Redesigning a minibinder against a Gemmata abasic site processing protein

The target was an abasic site processing protein from Gemmata, possibly just one domain of it. Its binding site spanned a loop near the N-terminus, a run of strands rich in hydrophobic residues, a helical patch and a loop near the C-terminus.

Target sequence: MIPHWNTNPKHTGFVNARAETAPEKPAFRDPFRYRRCLVPATGFFEWRTAGKKKHPYFFRRKGGGGLTYAGIWDRWDGPAGPVETVAVLTVPANQLVKPLHERMAAILPEEHFAAWLDPKETRSANLLPLLAPYPAEQMEVWPVIPTAGTRGLVHDAIVPT

Starting 91-residue minibinder: MKIVPAGSSSRLYVAARRSGDGYSIFIKRDGKLKRREVPSLEELVKLLELAGFDPDIVRYRDPDSDEVYEVPVPRSMRPEVRRLLKDFEEV

Predicted structure:
């Protein structure tokens, strides 16, 4: 079963599951087969390490139209009632993300939404091809500066070197 | 990897899944879970595109460093997203 996602009130991340192994791992196997979902997001952060410092970068869909991640979900009967959990599937990074991290979220193009959500499809051989790494040329990235809690930030997109 | 949830709140959860002949969209914000049913993929796609832009600025607090990052969201989508999200029902 998928672990409970938010045990820390300050934690904002999703649980991740590698797409290549999720069909076989006990925690993710049944959710992958029977309980798939879509998770919309504005984008994601990744960090580039340069010496002792980490430099955050924000990735989004070119033009700002949002990204939709491939997710899997599970439901448990907890002591305070039903609990639902979500994990985002990950795949190898595309060429835009790879300089910062080897993995990225599995981003679904719109034409794959129906197939990903099809309750009659349970075979990983038909589902895994939907999870190819999102095309780097349809994404953009720029560096961000941390706000000390209050400062806003706007940057042009940066092409990595 | 730090995925920034739709709507730019660190406490926002949005997920959509098949439900009968249509689709359910769930939003959890500030401890309140809401949902909306839509009859078609076309309607689902419209909501997902709008859900990706609420609110005006994406805010993210890094749990490791406690630093906060802000990234602007395109301004043209803001009023439409707010109007659309009002149609969700509490669960």
């Amino acid at each position: 079963m998928i672990p409970h996602w938010n045990t820390n009130p300050k934690h904002t991340g999703f649980v991740n599951a590698r797409a290549e192994t999720a069909p076989e791992k006990p925690a993710f196997r049944d959710p992958f087969r029977y309980r798939r979902c879509l998770v919309p997001a504005t984008g994601f952060f990744e960090w580039r390490t340069a010496g002792k410092k980490k430099h955050p970068y924000f990735f989004r869909r070119k033009g700002g139209g949002g990204l939709t991640y491939a997710g899997i979900w599970d439901r448990w009967d907890g002591p305070a009632g039903p609990v639902e959990t979500v994990a985002v599937l990950t795949v190898p990074a595309n060429q835009l993300v790879k300089p910062l991290h080897e993995r990225m979220a599995a981003i679904l193009p719109e034409e794959h939404f129906a197939a990903w959500l099809d309750p009659k499809e349970t075979r990983s051989a038909n589902l895994l091809p939907l999870l190819a790494p999102y095309p780097a040329e349809q994404m953009e990235v720029w560096p961000v500066i941390p706000t000390a809690g209050t400062r806003g930030l706007v940057h042009d997109a940066i092409v990595p070197t | 990897m730090k995925i920034v949830p739709a709507g730019s709140s660190s406490r926002l959860y949005v997920a959509a899944r098949r439900s009968g002949d249509g689709y359910s969209i769930f939003i959890k914000r500030d401890g309140k879970l809401k949902r909306r049913e839509v009859p078609s993929l076309e309607e689902l796609v419209k909501l997902l595109e709008l859900a990706g832009f609420d609110p005006d600025i994406v805010r993210y607090r890094d749990p490791d460093s406690d630093e906060v990052y802000e990234v602007p969201v395109p301004r043209s989508m803001r009023p439409e997203v707010r109007r659309l999200l009002k149609d969700f029902e509490e669960v």

All structures and outcomes here were computed, with predicted complexes judged at their interface, and none was measured. Each variant was built on the baseline, the best design up to that point, and compared with it. Residues belong to the binder unless assigned to the target.

1. Pro74Glu changed a loop proline that only grazed target Arg60 and Gly64. Predicted affinity was essentially unchanged, and the baseline stayed. The glutamate brushed the same residues and target Gly63 but formed no salt bridge with the arginine, probably because the position was too peripheral.

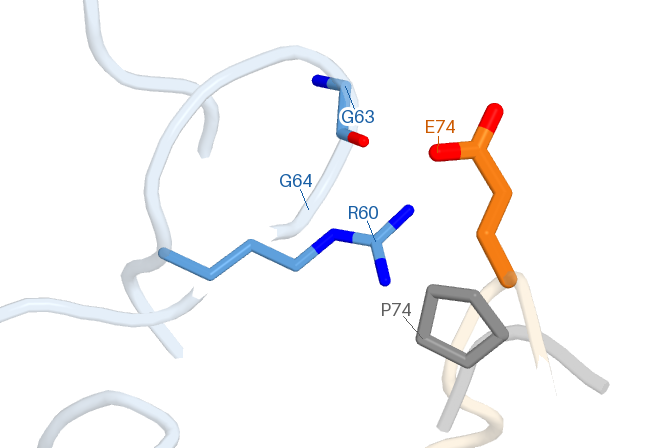
Pro74Glu near target Arg60, Gly63 and Gly64, with the old side chain gray, the new one orange and target residues blue. Dashes in these pictures mark polar contacts in a single prediction; the text counts only contacts that most of the models share.

2. Phe53Asp and Asp62Met were tested together. Helical Phe53 had rested against target Gly64 and Gly65, while Asp62 had scarcely reached target Trp47. The variant was predicted to bind more weakly and was dropped. The binder shifted, Asp53 only skimmed target Gly65, and Met62 found no stable partner. Glycines leave flat backbone exposed, which an aromatic ring plausibly covers better than a small charged group, although neither replacement was tested alone.

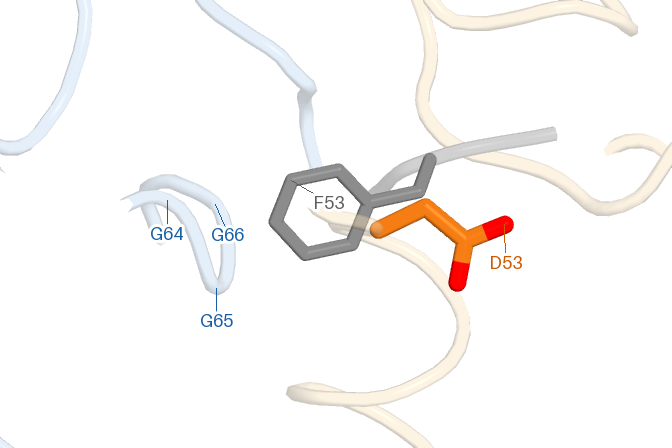
Phe53Asp beside target Gly64, Gly65 and Gly66.

3. Val4Leu was paired with Pro72Leu. Val4, in the N-terminal loop, had formed a backbone hydrogen bond with target Gly43 and nestled against target Phe45 and Phe58; Pro72 had lightly touched target Arg60. The modelled interface deteriorated severely, and the pair was discarded. No reliable binding arrangement emerged, so the cause was uncertain. Leucine may have crowded the space at position 4, or losing proline may have loosened the end of a strand.

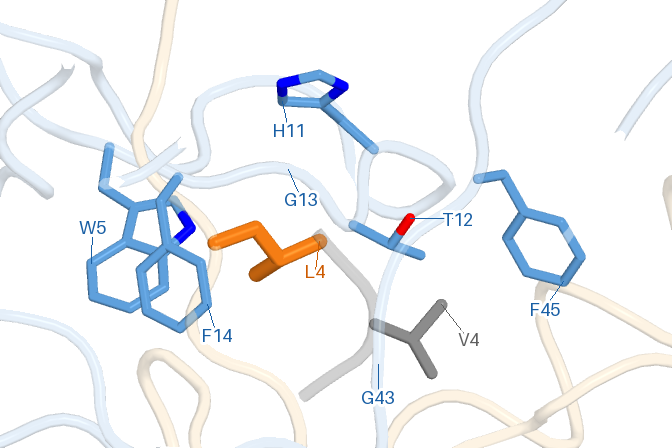
Val4Leu, with the variant laid onto the earlier pose, among target residues including Phe14, Gly43 and Phe45.

4. Ala15Val and Glu67Leu altered two strand residues, the first in faint contact with target Leu38 and the second lying against target Pro146. The variant was predicted to bind about as tightly as the baseline, which was retained. Val15 reached target Trp5, Cys37 and Val86, and Leu67 added target Val154. However, the binder moved, separating Leu48 from target Leu38 and Tyr60 from target Trp47. Gains and losses may have cancelled.

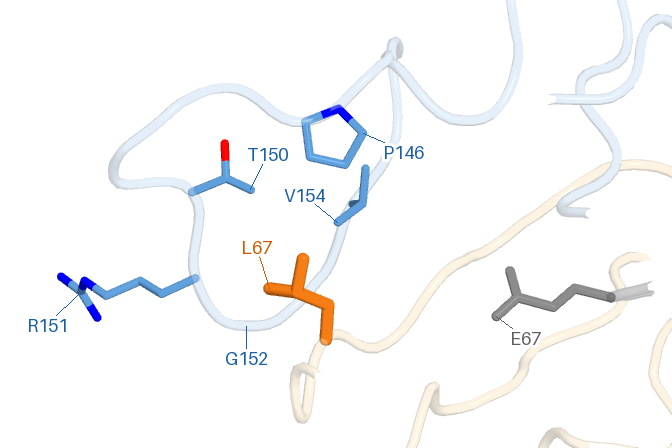
Glu67Leu near target Pro146, Thr150 and Val154, with the old binder laid onto the new pose.

5. Lys2Arg exchanged a loop lysine that leaned on target Trp47 and shared a backbone hydrogen bond with target Phe45. Predicted affinity decreased, so lysine stayed. Arginine preserved both interactions, leaving no local explanation. The binder did shift, and Val68 lost its backbone hydrogen bond with target Thr147, which may have been the cost.

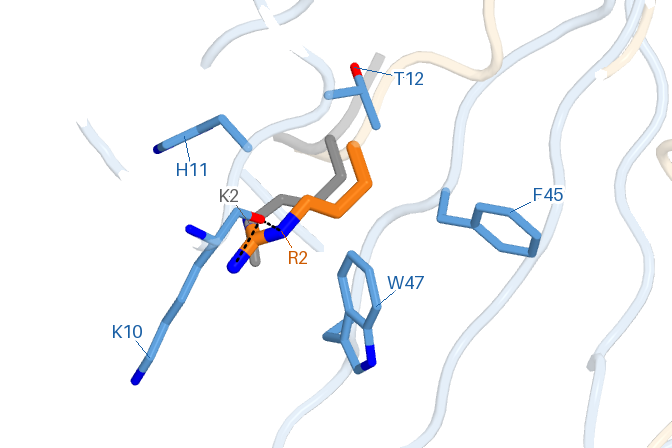
Lys2Arg beside target Thr12, Phe45 and Trp47.

6. Val14Phe enlarged a strand residue that sat against target Pro40. The modelled interface was about as good as before, and the replacement was not adopted. Despite a shift in the binder's position, the ring met only the same proline, suggesting that extra bulk had little more to cover.

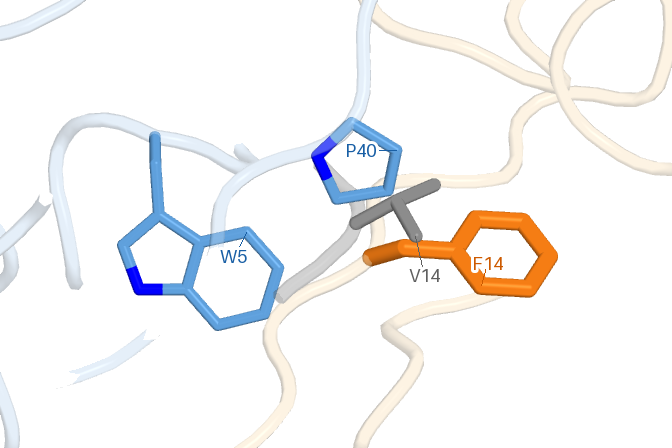
Val14Phe with target Trp5 and Pro40.

7. Ala6Pro, Ala15Val and Glu49Arg came as a set. Ala6 had made a backbone hydrogen bond with target Pro40, Ala15 had just reached target Leu38, and helical Glu49 had faced the like-charged target Glu110. This variant was predicted to bind more tightly and became the baseline. Arg49 formed a salt bridge with target Glu110, and Val15 again fitted against target Trp5, Cys37 and Val86. Pro6, which has no amide hydrogen to donate, lost the backbone bond. Turning repulsion into attraction and filling a hydrophobic space were both plausible benefits, but their shares could not be separated.

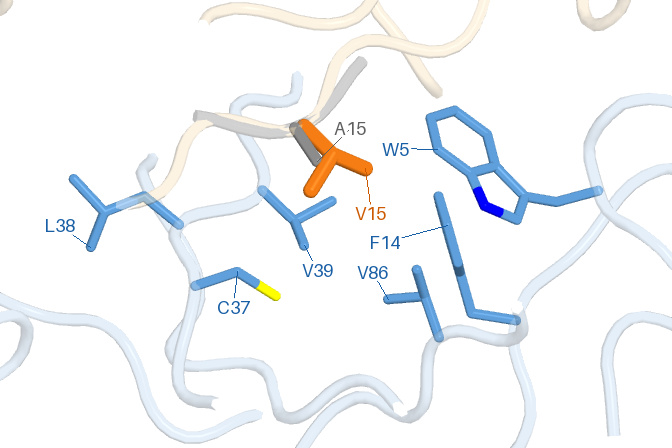
Ala15Val among target Trp5, Phe14, Cys37, Leu38, Val39 and Val86.

8. Asp54Leu replaced a helical aspartate that lay against target Thr42. Predicted affinity increased greatly, and the replacement was carried forward. Leu54 itself had no lasting contact with the target. Instead the binder resettled: the Met1 backbone hydrogen-bonded to target His101 and Ile3 met target Ala105, while Val4 gave up backbone bonds with target Thr42 and Gly43. The effect seemed indirect, perhaps reflecting removal of a poorly compensated charge from the interface.

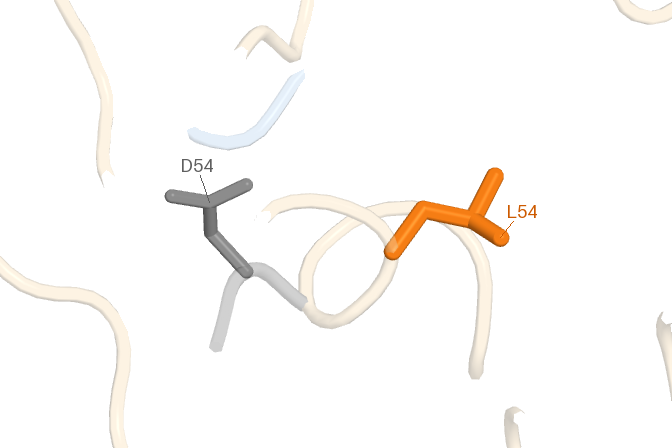
Asp54Leu, with the old binder laid onto the new pose and no target residue close enough to be drawn.

9. Val91Ile slightly enlarged the C-terminal residue, which had touched target Ile2. The variant was predicted to bind much more weakly and was set aside. Ile91 made no persistent contact, Phe26 parted from target Trp5, and the N-terminal loop reverted toward its earlier contacts. These changes did not readily explain so large an effect from one added carbon.

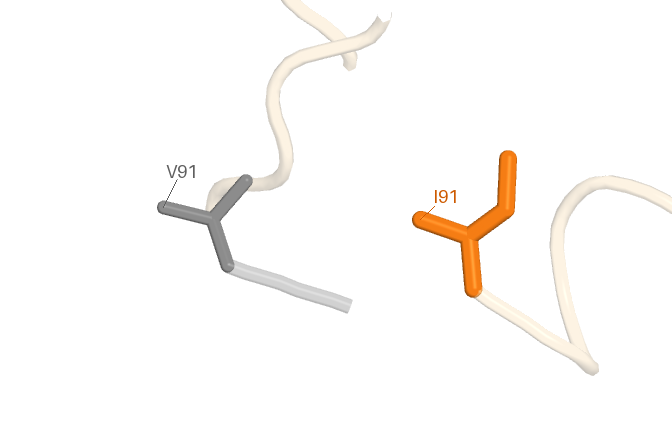
Val91Ile, with the old binder laid onto the new pose and no target residue near enough to appear.

10. Val58Ile lengthened a strand residue lodged against target Thr42, Phe45 and Phe58. The modelled interface deteriorated, and valine was kept. Isoleucine retained the threonine contact but lost the aromatic ones, suggesting that the longer side chain could not settle into the same space.

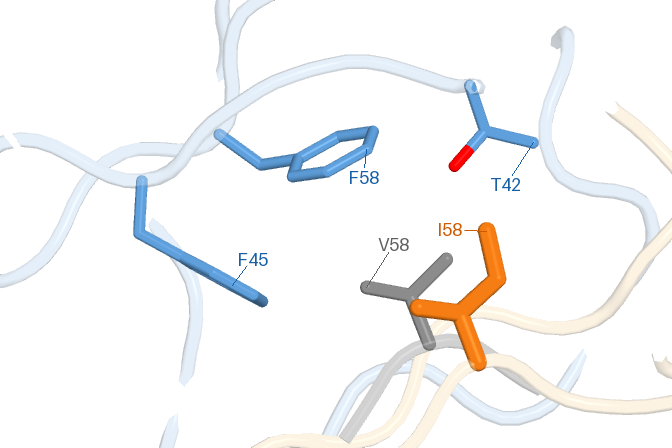
Val58Ile beside target Thr42, Phe45 and Phe58.

11. Tyr60Phe removed the hydroxyl from a strand residue that contacted target Thr12, Phe45 and Trp47. The replacement was expected to reduce affinity and was not taken further. The ring stayed with its aromatic partners but no longer reached target Thr12, and nearby Val58 lost target Phe58. The hydroxyl may have supplied useful reach or helped seat the strand, though no hydrogen bond to the target had been evident.

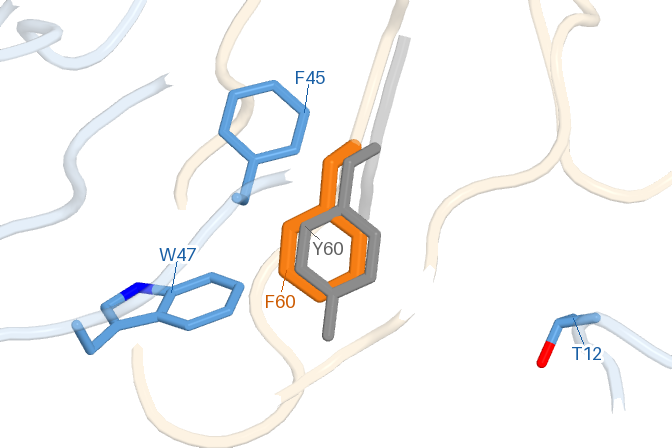
Tyr60Phe with target Thr12, Phe45 and Trp47.

12. Lys28Arg, Leu33Tyr and Pro72Arg were combined. Strand residues Lys28 and Leu33 had both contacted target Trp5, Leu33 had also covered target Ile2 and Pro3, and Pro72 had grazed target Arg60. Predicted affinity fell sharply, leaving the baseline in place. Arg28 added a hydrogen bond to target His4, but Tyr33 exchanged target Trp5 for target Met1, and Arg72 only brushed target Leu153. Poorer cover of the tryptophan was one possible cause. Losing Pro72 was another, as in variant 3, but neither was isolated.

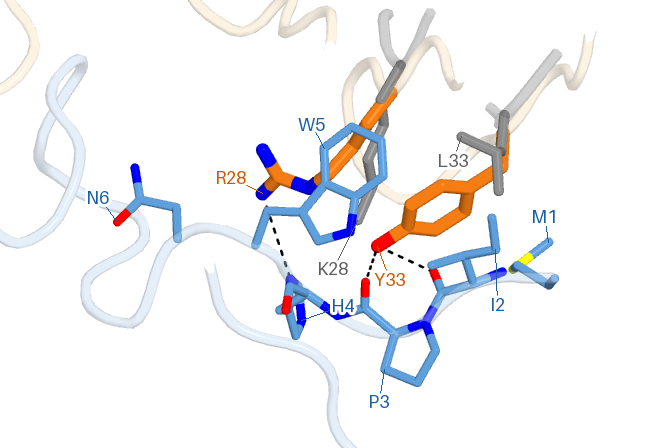
Leu33Tyr and Lys28Arg along the target's N-terminal stretch from Met1 to Asn6.

13. Lys2Leu put a hydrophobic side chain in place of the lysine resting on target Trp47. Binding was predicted to weaken, and lysine again remained. Leucine kept that contact, added target His11 and Thr12, and made a backbone bond with target Phe45. Meanwhile, Met1 lost target His101 and Met104, and Ile3 lost target Ala105. As with arginine, the cost appeared to arise away from the replaced residue.

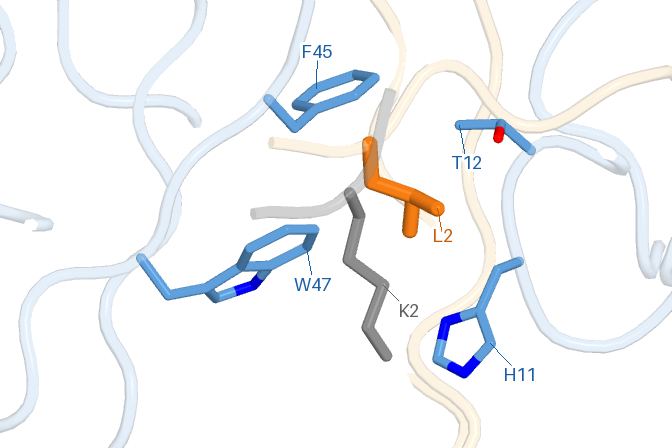
Lys2Leu among target His11, Thr12, Phe45 and Trp47.

14. Pro6Tyr and Lys28Leu changed the loop residue lying against target Pro40 and Ala41 and the strand residue against target Trp5. The modelled interface improved, making this the baseline. Tyr6 extended its coverage to target Thr42, and Leu28 maintained the tryptophan contact. The N-terminal loop rearranged, with Ile3 gaining a backbone bond to target Phe14 and Lys2 meeting target Gly13 and Val15, while Met1 left target His101. A broader ring and a nonpolar neighbor for tryptophan could each have helped.

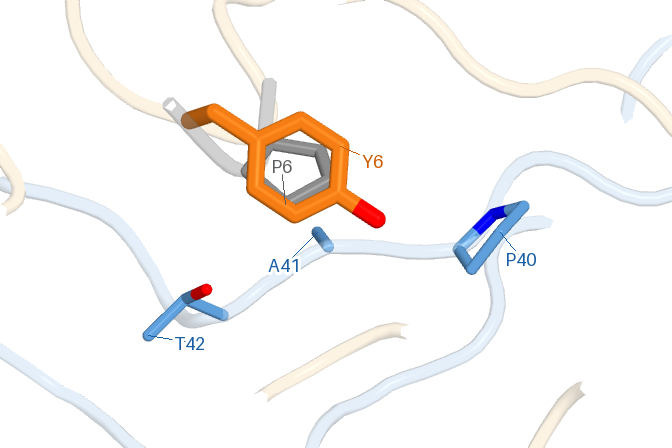
Pro6Tyr beside target Pro40, Ala41 and Thr42.

15. Tyr13Thr shortened a strand residue that hydrogen-bonded to target Asn6 and the backbone of target Gly13, and also lay against target Phe14. Predicted affinity barely moved, and the baseline was kept. Threonine retained only the phenylalanine contact. The lost hydrogen bonds may have been worth little, since water can satisfy such polar groups too.

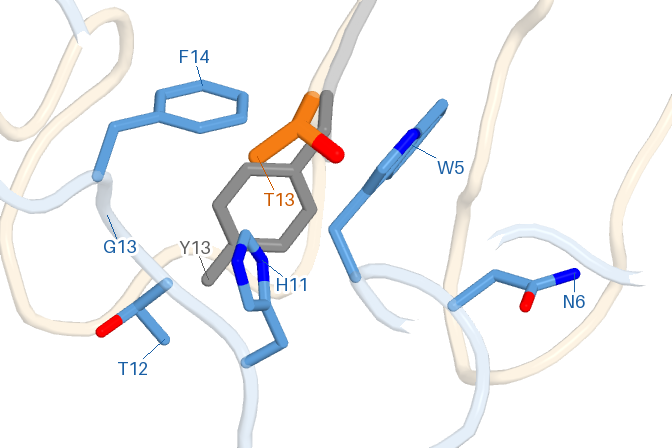
Tyr13Thr near target Trp5, Asn6, Gly13 and Phe14.

Variant 14 was the best design overall, with a confidently modelled interface, and was predicted to bind far more tightly than the starting minibinder. It carried Ala6Tyr, Ala15Val, Lys28Leu, Glu49Arg and Asp54Leu.

Final sequence: MKIVPYGSSSRLYVVARRSGDGYSIFILRDGKLKRREVPSLEELVKLLRLAGFLPDIVRYRDPDSDEVYEVPVPRSMRPEVRRLLKDFEEV

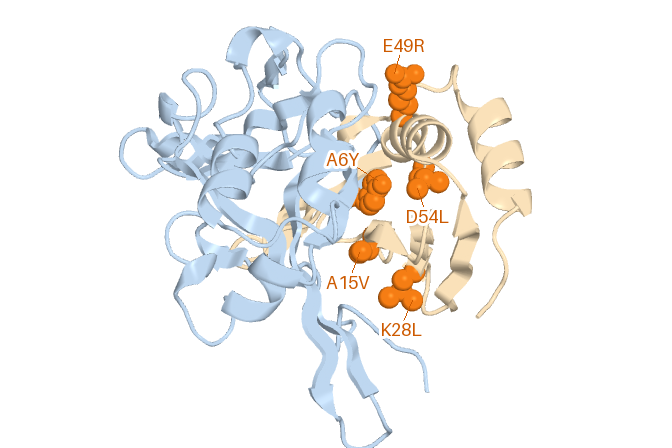
The final complex, with the target pale blue, the binder pale orange and side chains that differ from the start as orange spheres.

Against this target, the predictions favored closely fitted hydrophobic and aromatic side chains. Val58 and Tyr60 suited the patch formed by target Phe45, Trp47 and Phe58, where even conservative replacements reduced predicted affinity. With support only from combined replacements, the models also favored Val15, Leu28 and Leu33 around target Trp5, Tyr6 over target Pro40 to Thr42, Phe53 over target Gly64 and Gly65, and a positive residue at position 49 opposite target Glu110. Backbone bonds from Ala16 to target Leu38 and from Val68 to target Thr147, and a salt bridge from Arg17 to target Glu84, were present in both the starting and final models.

The largest predicted gain from a single replacement came from leucine in place of aspartate at position 54, apparently indirectly. Positions 13, 14 and 74 tolerated the replacements tried. The predictions argued against arginine or leucine at position 2, isoleucine at 58 or 91, removing the Tyr60 hydroxyl and, less certainly, disturbing Val4 or Pro72. They favored judging each replacement across the whole interface, since new local contacts often came with losses elsewhere.